Interviewer: One serine on a target helix is hydrogen-bonded by two different binder loops. The target is 6-carboxy-5,6,7,8-tetrahydropterin synthase from unclassified Planctomycetota: MPEPIVEIAHSEEFSASHRLHDPALSDEENRALYGLCNNPNGHGHNYELEVFVRGPVPASGMVMNLTDLMRLMREELLPRLDHKHLNHDVPFLEGIIPTAENIALAIWKELEEPIASFGEARLSRIRLRESRGNWVEVQAGPSTPTA

The starting nanobody, numbered sequentially rather than by an antibody scheme, is: QVQLVESGGGLVQAGGSLRLSCAASGRTSYLSIRGWFRQAPGKEREIVGAIHMYAGNTYYADSVRGRVTISRDYAQNTVYLQMNSLKPEDTAVYYCAAARSRNANRYDFSGPDTYWGQGTQVTVSS

The two are predicted to dock like this:
């Protein structure tokens, strides 16, 4: 019988401010494209970040130790995001328009190798919620490059 | 660019203690393990110990077990080697290394993507 694949998750919150602005566009084009999110003084969200990890269940009974996932998020990732201005204070977002989609993709890049370093478990998906009604989800593609 | 810089070496009397530091800079998040190695004159470089940056697991070579401790300071991106009860045979150049690992208990620094510091001299007088 093949090993079942199990998905586990951990959720954290952070608050951050940002502005949606493309410097290649005029002010008028930016306002038309991003609307209220183009406010020059920025605006903020209380984000909820859910990180999903999948893999086989080994003899230990754990896909990945959830305490290790929690520590990785709280100690390695969140201090770089929480209470930050995403356009200015987050080096791994430099040059990136900080839409929810782009933030989630950048977080994926930051977490993928650290998660893989524990063993066979792999980052499966990330959900980033910027408000009660609005979220984005990034999932592993059909073929994941070996790195 | 990834750079590793060791510091804290010097002259110490037998029985004494010394703490080495290895500061890393550049994009290092994929370099999930750090190691300490040493090379005495005329000998091959040998592992002293290693640490997994995210899991916290450690490995120590038998020749130093019980006398050394490896730790890290995440905020400073720095790993430490605390050495106690030093012996003249511990005299060597000590090197820091960083590498990728896909197993929390595997410490393989032999791959082509391993980064090395320039080393720091430790001399233990009798």
């Amino acid at each position: 019988m093949p090993e079942p694949i199990v998905e586990i998750a951990h959720s954290e919150e952070f608050s951050a401010s940002h502005r949606l602005h493309d410097p290649a566009l005029s002010d008028e084009e930016n306002r038309a494209l991003y609307g209220l999110c183009n406010n020059p003084n920025g605006h903020g969200h209380n984000y909820e970040l859910e990180v999903f990890v999948r893999g086989p269940v080994p003899a230990s009974g754990m896909v990945m130790n959830l305490t290790d996932l929690m520590r990785l998020m709280r100690e390695e990732l969140l201090p770089r995001l929480d209470h930050k201005h995403l356009n200015h204070d987050v080096p791994f977002l430099e040059g990136i328009i900080p839409t929810a989609e782009n933030i989630a993709l950048a977080i994926w890049k930051e977490l993928e190798e650290p998660i893989a370093s524990f063993g066979e478990a792999r980052l499966s998906r990330i959900r980033l919620r910027e408000s009660r009604g609005n979220w984005v989800e990034v999932q592993a593609g059909p073929s994941t490059p070996t790195a | 660019q990834v750079q590793l810089v060791e510091s804290g070496g010097g002259l110490v009397q037998a029985g004494g203690s010394l703490r080495l530091s290895c500061a890393a800079s550049g994009r290092t998040s994929y370099l999930s393990i750090r190691g300490w190695f040493r090379q005495a004159p005329g000998k091959e470089r040998e592992i002293v110990g290693a640490i997994h940056m995210y899991a916290g697991n450690t490995y120590y070579a038998d020749s130093v077990r019980g006398r050394v401790t490896i730790s890290r300071d995440y905020a400073q991106n720095t790993v430490y080697l605390q050495m106690n009860s030093l012996k003249p045979e511990d005299t060597a150049v000590y090197y820091c290394a960083a590498a990728r690992s896909r197993n929390a208990n595997r410490y393989d620094f032999s791959g082509p993507d391993t980064y090395w510091g320039q080393g720091t001299q430790v001399t233990v007088s009798s």

How do they meet?

Designer: That serine is S117, held by the binder's H52 in CDR2 and N103 in CDR3. The binder's R100 and R102 pair with target E113, and its Y54 lies across two target helices. All structures and binding effects here come from computer modelling, not measurement.

Interviewer: Binder A104, in CDR3, rests on target F118 and makes backbone hydrogen bonds to it and S117. Is A104T expected to increase affinity?

Designer: Yes, an increase is expected, and this design becomes the reference. Threonine loses those hydrogen bonds but stays against F118, where its branched side chain may fit more snugly.

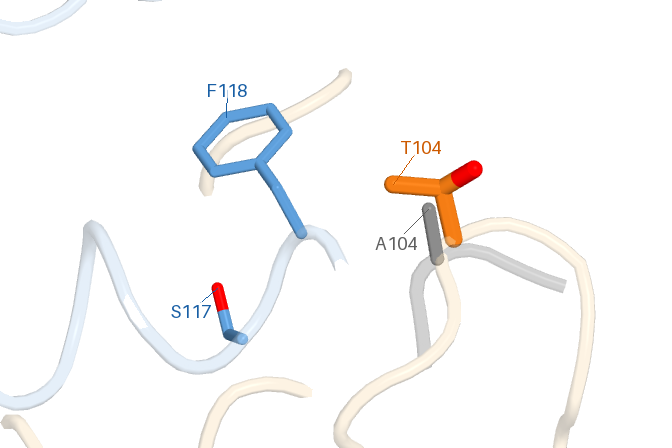
A104T beside target S117 and F118, with the old side chain gray, the new one orange and target residues blue. These views use one predicted model apiece and draw its polar contacts as dashes; a bond that most other predictions lack is treated as absent in the text.

Interviewer: Binder R102 forms a salt bridge with target E113, leans on A116 and sits near the like-charged R122. Is R102G a stronger binder than the reference?

Designer: No, it is predicted to be far weaker. No reliable pose emerges, probably because glycine gives up both the charge pair and the packing while loosening the loop.

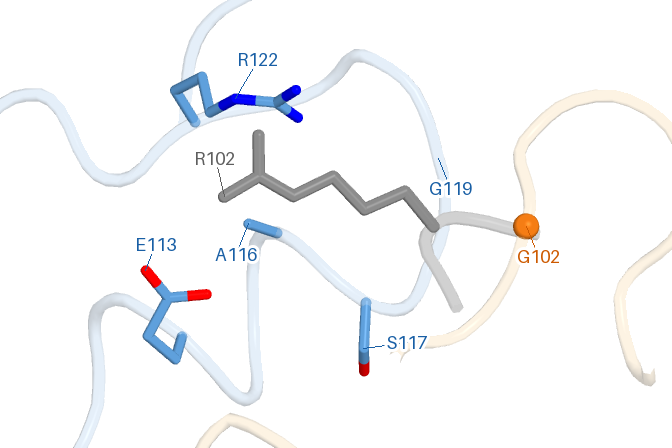
R102G laid onto the earlier pose, with target E113, A116, S117, G119 and R122.

Interviewer: Binder S29, in CDR1, only grazes target E113 and P114. Does S29N help or hurt?

Designer: It helps in the prediction and joins A104T in the reference. Asparagine hydrogen-bonds to the backbone of target K109 and E110 and rests against P114. Its amide apparently spans a gap that serine cannot.

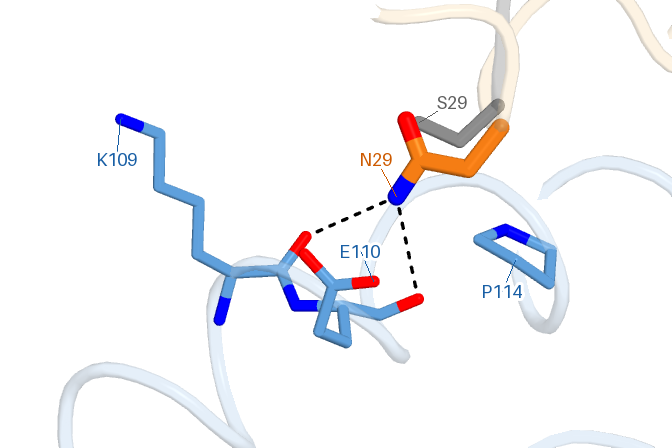
S29N with target K109, E110 and P114.

Interviewer: Binder N105, in CDR3, has no lasting contact with the target. Should N105G bind worse than the reference?

Designer: Yes, it is expected to bind far worse, and its placement becomes uncertain. Target contacts don't explain this; perhaps asparagine helps shape the loop.

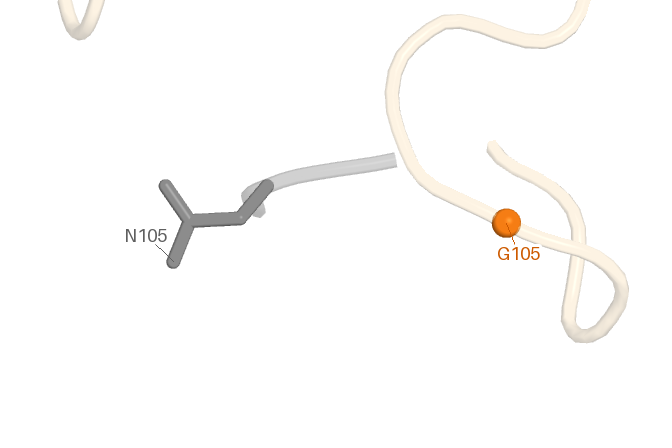
N105G laid onto the earlier pose.

Interviewer: Binder N29 holds the target backbone at K109 and E110 and touches P114. In what direction, if any, would N29R move binding?

Designer: Downward, by prediction, so N29 stays. Arginine lies against target E110 and forms a salt bridge with it, but approaches the target's positive R80. The new charge pair seems a poor trade for the backbone hydrogen bonds.

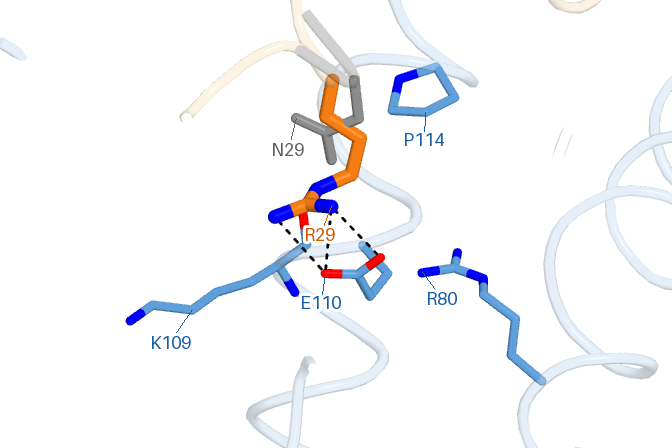
N29R with target R80, K109, E110 and P114.

Interviewer: Binder R27, in CDR1, lies against target K109, although both are positive. Is R27Y expected to increase affinity?

Designer: No, a large decrease is expected, with no dependable pose. Removing a like charge is not enough; arginine may matter for its packing or for the shape of CDR1.

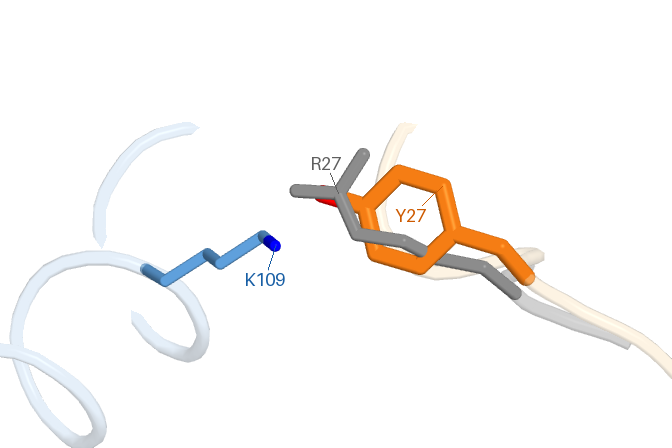
R27Y laid onto the earlier pose, with target K109.

Interviewer: Binder S32, also in CDR1, just brushes target S117. Is S32D a stronger binder than the reference?

Designer: No, it is computed to be much weaker, and the nanobody finds no convincing position. A carboxylate may be hard to accommodate so close to S117.

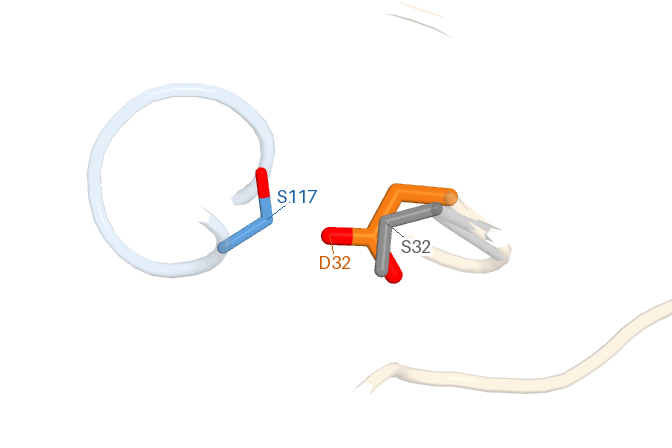
S32D laid onto the earlier pose, with target S117.

Interviewer: Binder S101, in CDR3, likewise skims target S117. Does S101N help or hurt?

Designer: It hurts badly in the model. Asparagine still only skims S117, while binder N103 loses its backbone hydrogen bond to that serine. The longer side chain may nudge the loop out of register.

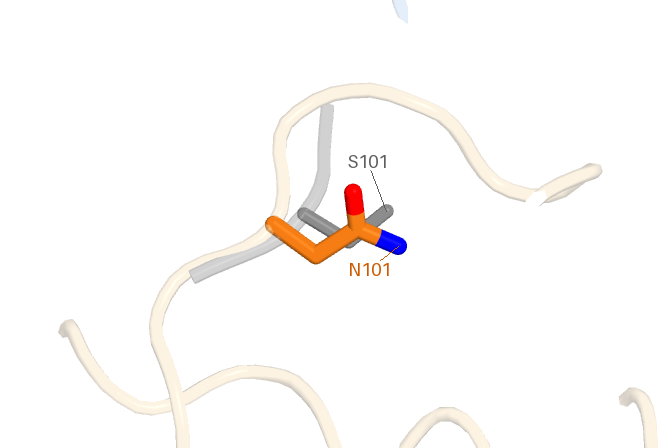
S101N in close-up.

Interviewer: Binder M53, in CDR2, makes no consistent target contact. Should M53W bind worse than the reference?

Designer: No, it is predicted to bind better, and the replacement is carried forward. Tryptophan makes no consistent contact either, but neighbouring Y54 regains the packing against target E76 seen in the starting design. The bulky ring may help position CDR2.

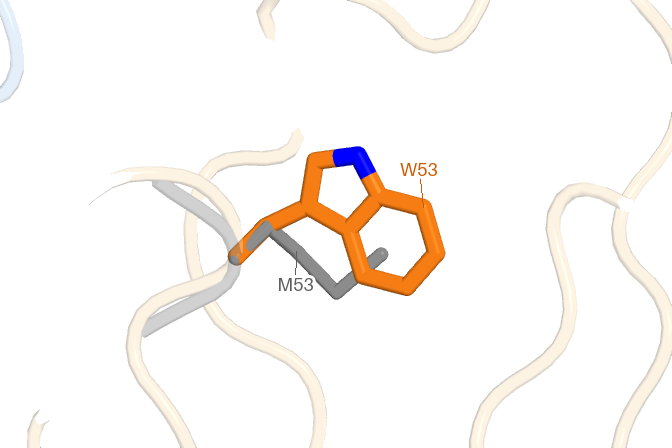
M53W in close-up.

Interviewer: Binder H52 presses on target S117 and hydrogen-bonds to both its backbone and side chain. Which way, if any, would H52N move binding?

Designer: Sharply downward, as modelled. Asparagine keeps only the bond to the backbone. Binder N103 loses its bond to S117, binder N29 leaves target P114, and binder R72 nears the like-charged target R71. The histidine ring probably helps seat the whole nanobody.

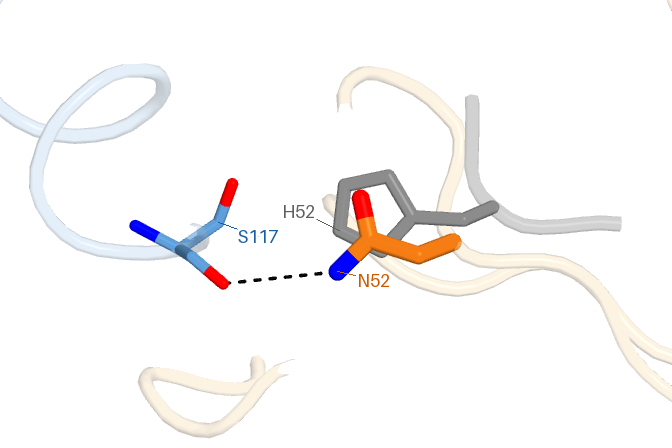
H52N with target S117.

Interviewer: Back at binder S32, with its light touch on target S117, is S32N expected to increase affinity?

Designer: No, a large drop is expected. Asparagine settles against S117, but binder H52 loses its packing there and N103 its backbone bond. Since neutral asparagine and charged aspartate both fare poorly, size is the likelier problem.

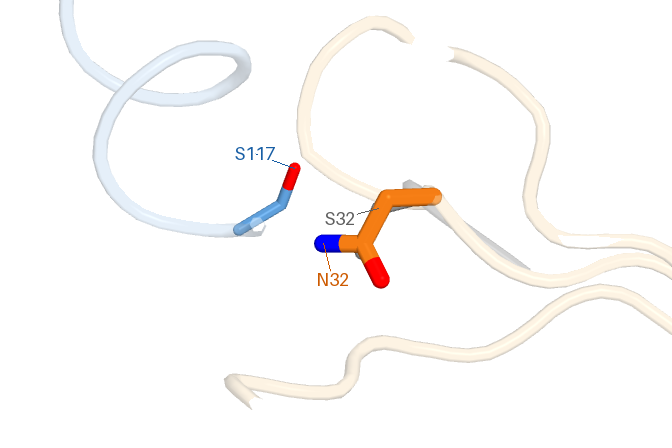
S32N with target S117.

Interviewer: Binder S101 still scarcely reaches target S117. Is S101T a stronger binder than the reference?

Designer: No, it is predicted to be about equivalent, so serine stays. Threonine brushes target A116 and S117. The position seems to accept a compact hydroxyl side chain more readily than a longer amide.

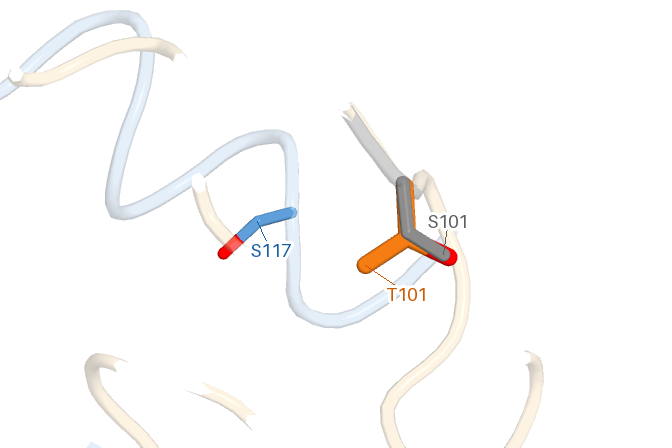
S101T with target S117.

Interviewer: Binder Y54 nestles against target L72, E76, P114 and F118. Does Y54D help or hurt?

Designer: It is predicted to hurt greatly, leaving no trustworthy pose. Aspartate presumably cannot cover this largely nonpolar patch, and it would bring a negative charge toward E76.

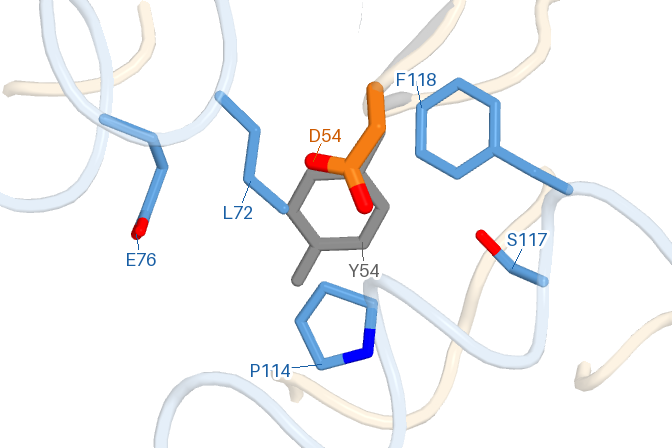
Y54D laid onto the earlier pose, with target L72, E76, P114, S117 and F118.

Interviewer: Binder T104 rests on target F118. Should T104G bind worse than the reference?

Designer: Yes, far worse by prediction. Glycine only grazes target S117, F118 and G119, and binder N103 loses its backbone bond to S117. A side chain against F118 probably steadies this stretch of CDR3.

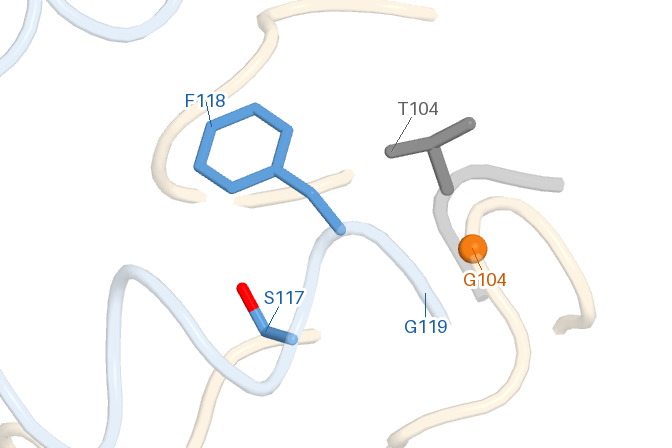
T104G with target S117, F118 and G119.

Interviewer: Given that same contact between binder T104 and target F118, in what direction would T104D move binding?

Designer: Steeply downward in the model, so threonine stays. Aspartate still meets F118, but the bond from binder N103 to S117 again disappears. A charge likely suits this aromatic surface less than alanine or threonine does.

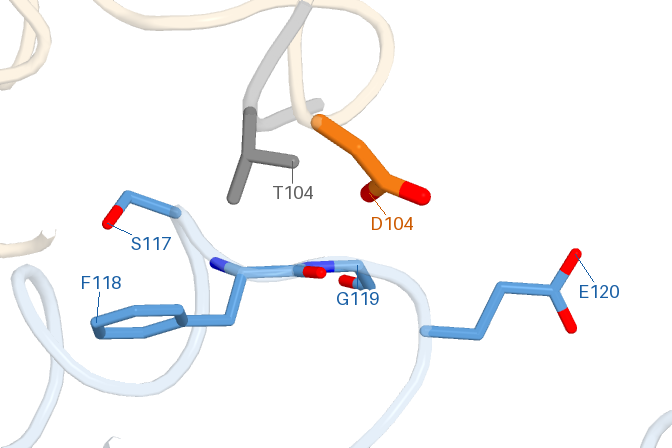
T104D with target S117, F118, G119 and E120.

Interviewer: Which design comes out best overall?

Designer: A104T+S29N+M53W, which has a confidently modelled interface and is predicted to bind far better than the start: QVQLVESGGGLVQAGGSLRLSCAASGRTNYLSIRGWFRQAPGKEREIVGAIHWYAGNTYYADSVRGRVTISRDYAQNTVYLQMNSLKPEDTAVYYCAAARSRNTNRYDFSGPDTYWGQGTQVTVSS

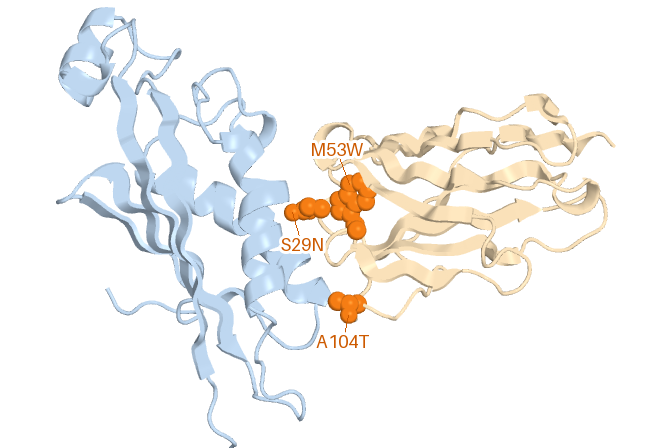
The final complex, with the target pale blue, the binder pale orange and the side chains of A104T+S29N+M53W as orange spheres.

Interviewer: What does this target want from a binder?

Designer: The predictions favor holding target S117 with the binder's H52 ring and N103 backbone, flanked by small residues: serine at 32, and serine or threonine at 101. They favor aromatic Y54 on the target's L72, P114 and F118 patch, compact, uncharged T104 against F118, and arginine at 102 paired with target E113. Binder Y30, A55, Y74 and R100 also make contacts, though no replacement probes them.

At binder position 29, they prefer an amide that reaches the target backbone, and at 53 tryptophan, whose benefit looks indirect. They disfavor crowding S117, aspartate at binder positions 32, 54 or 104, and glycine at 102, 104 or 105. They also caution against treating binder R27 or N105 as expendable merely because its contacts look unfavorable or absent.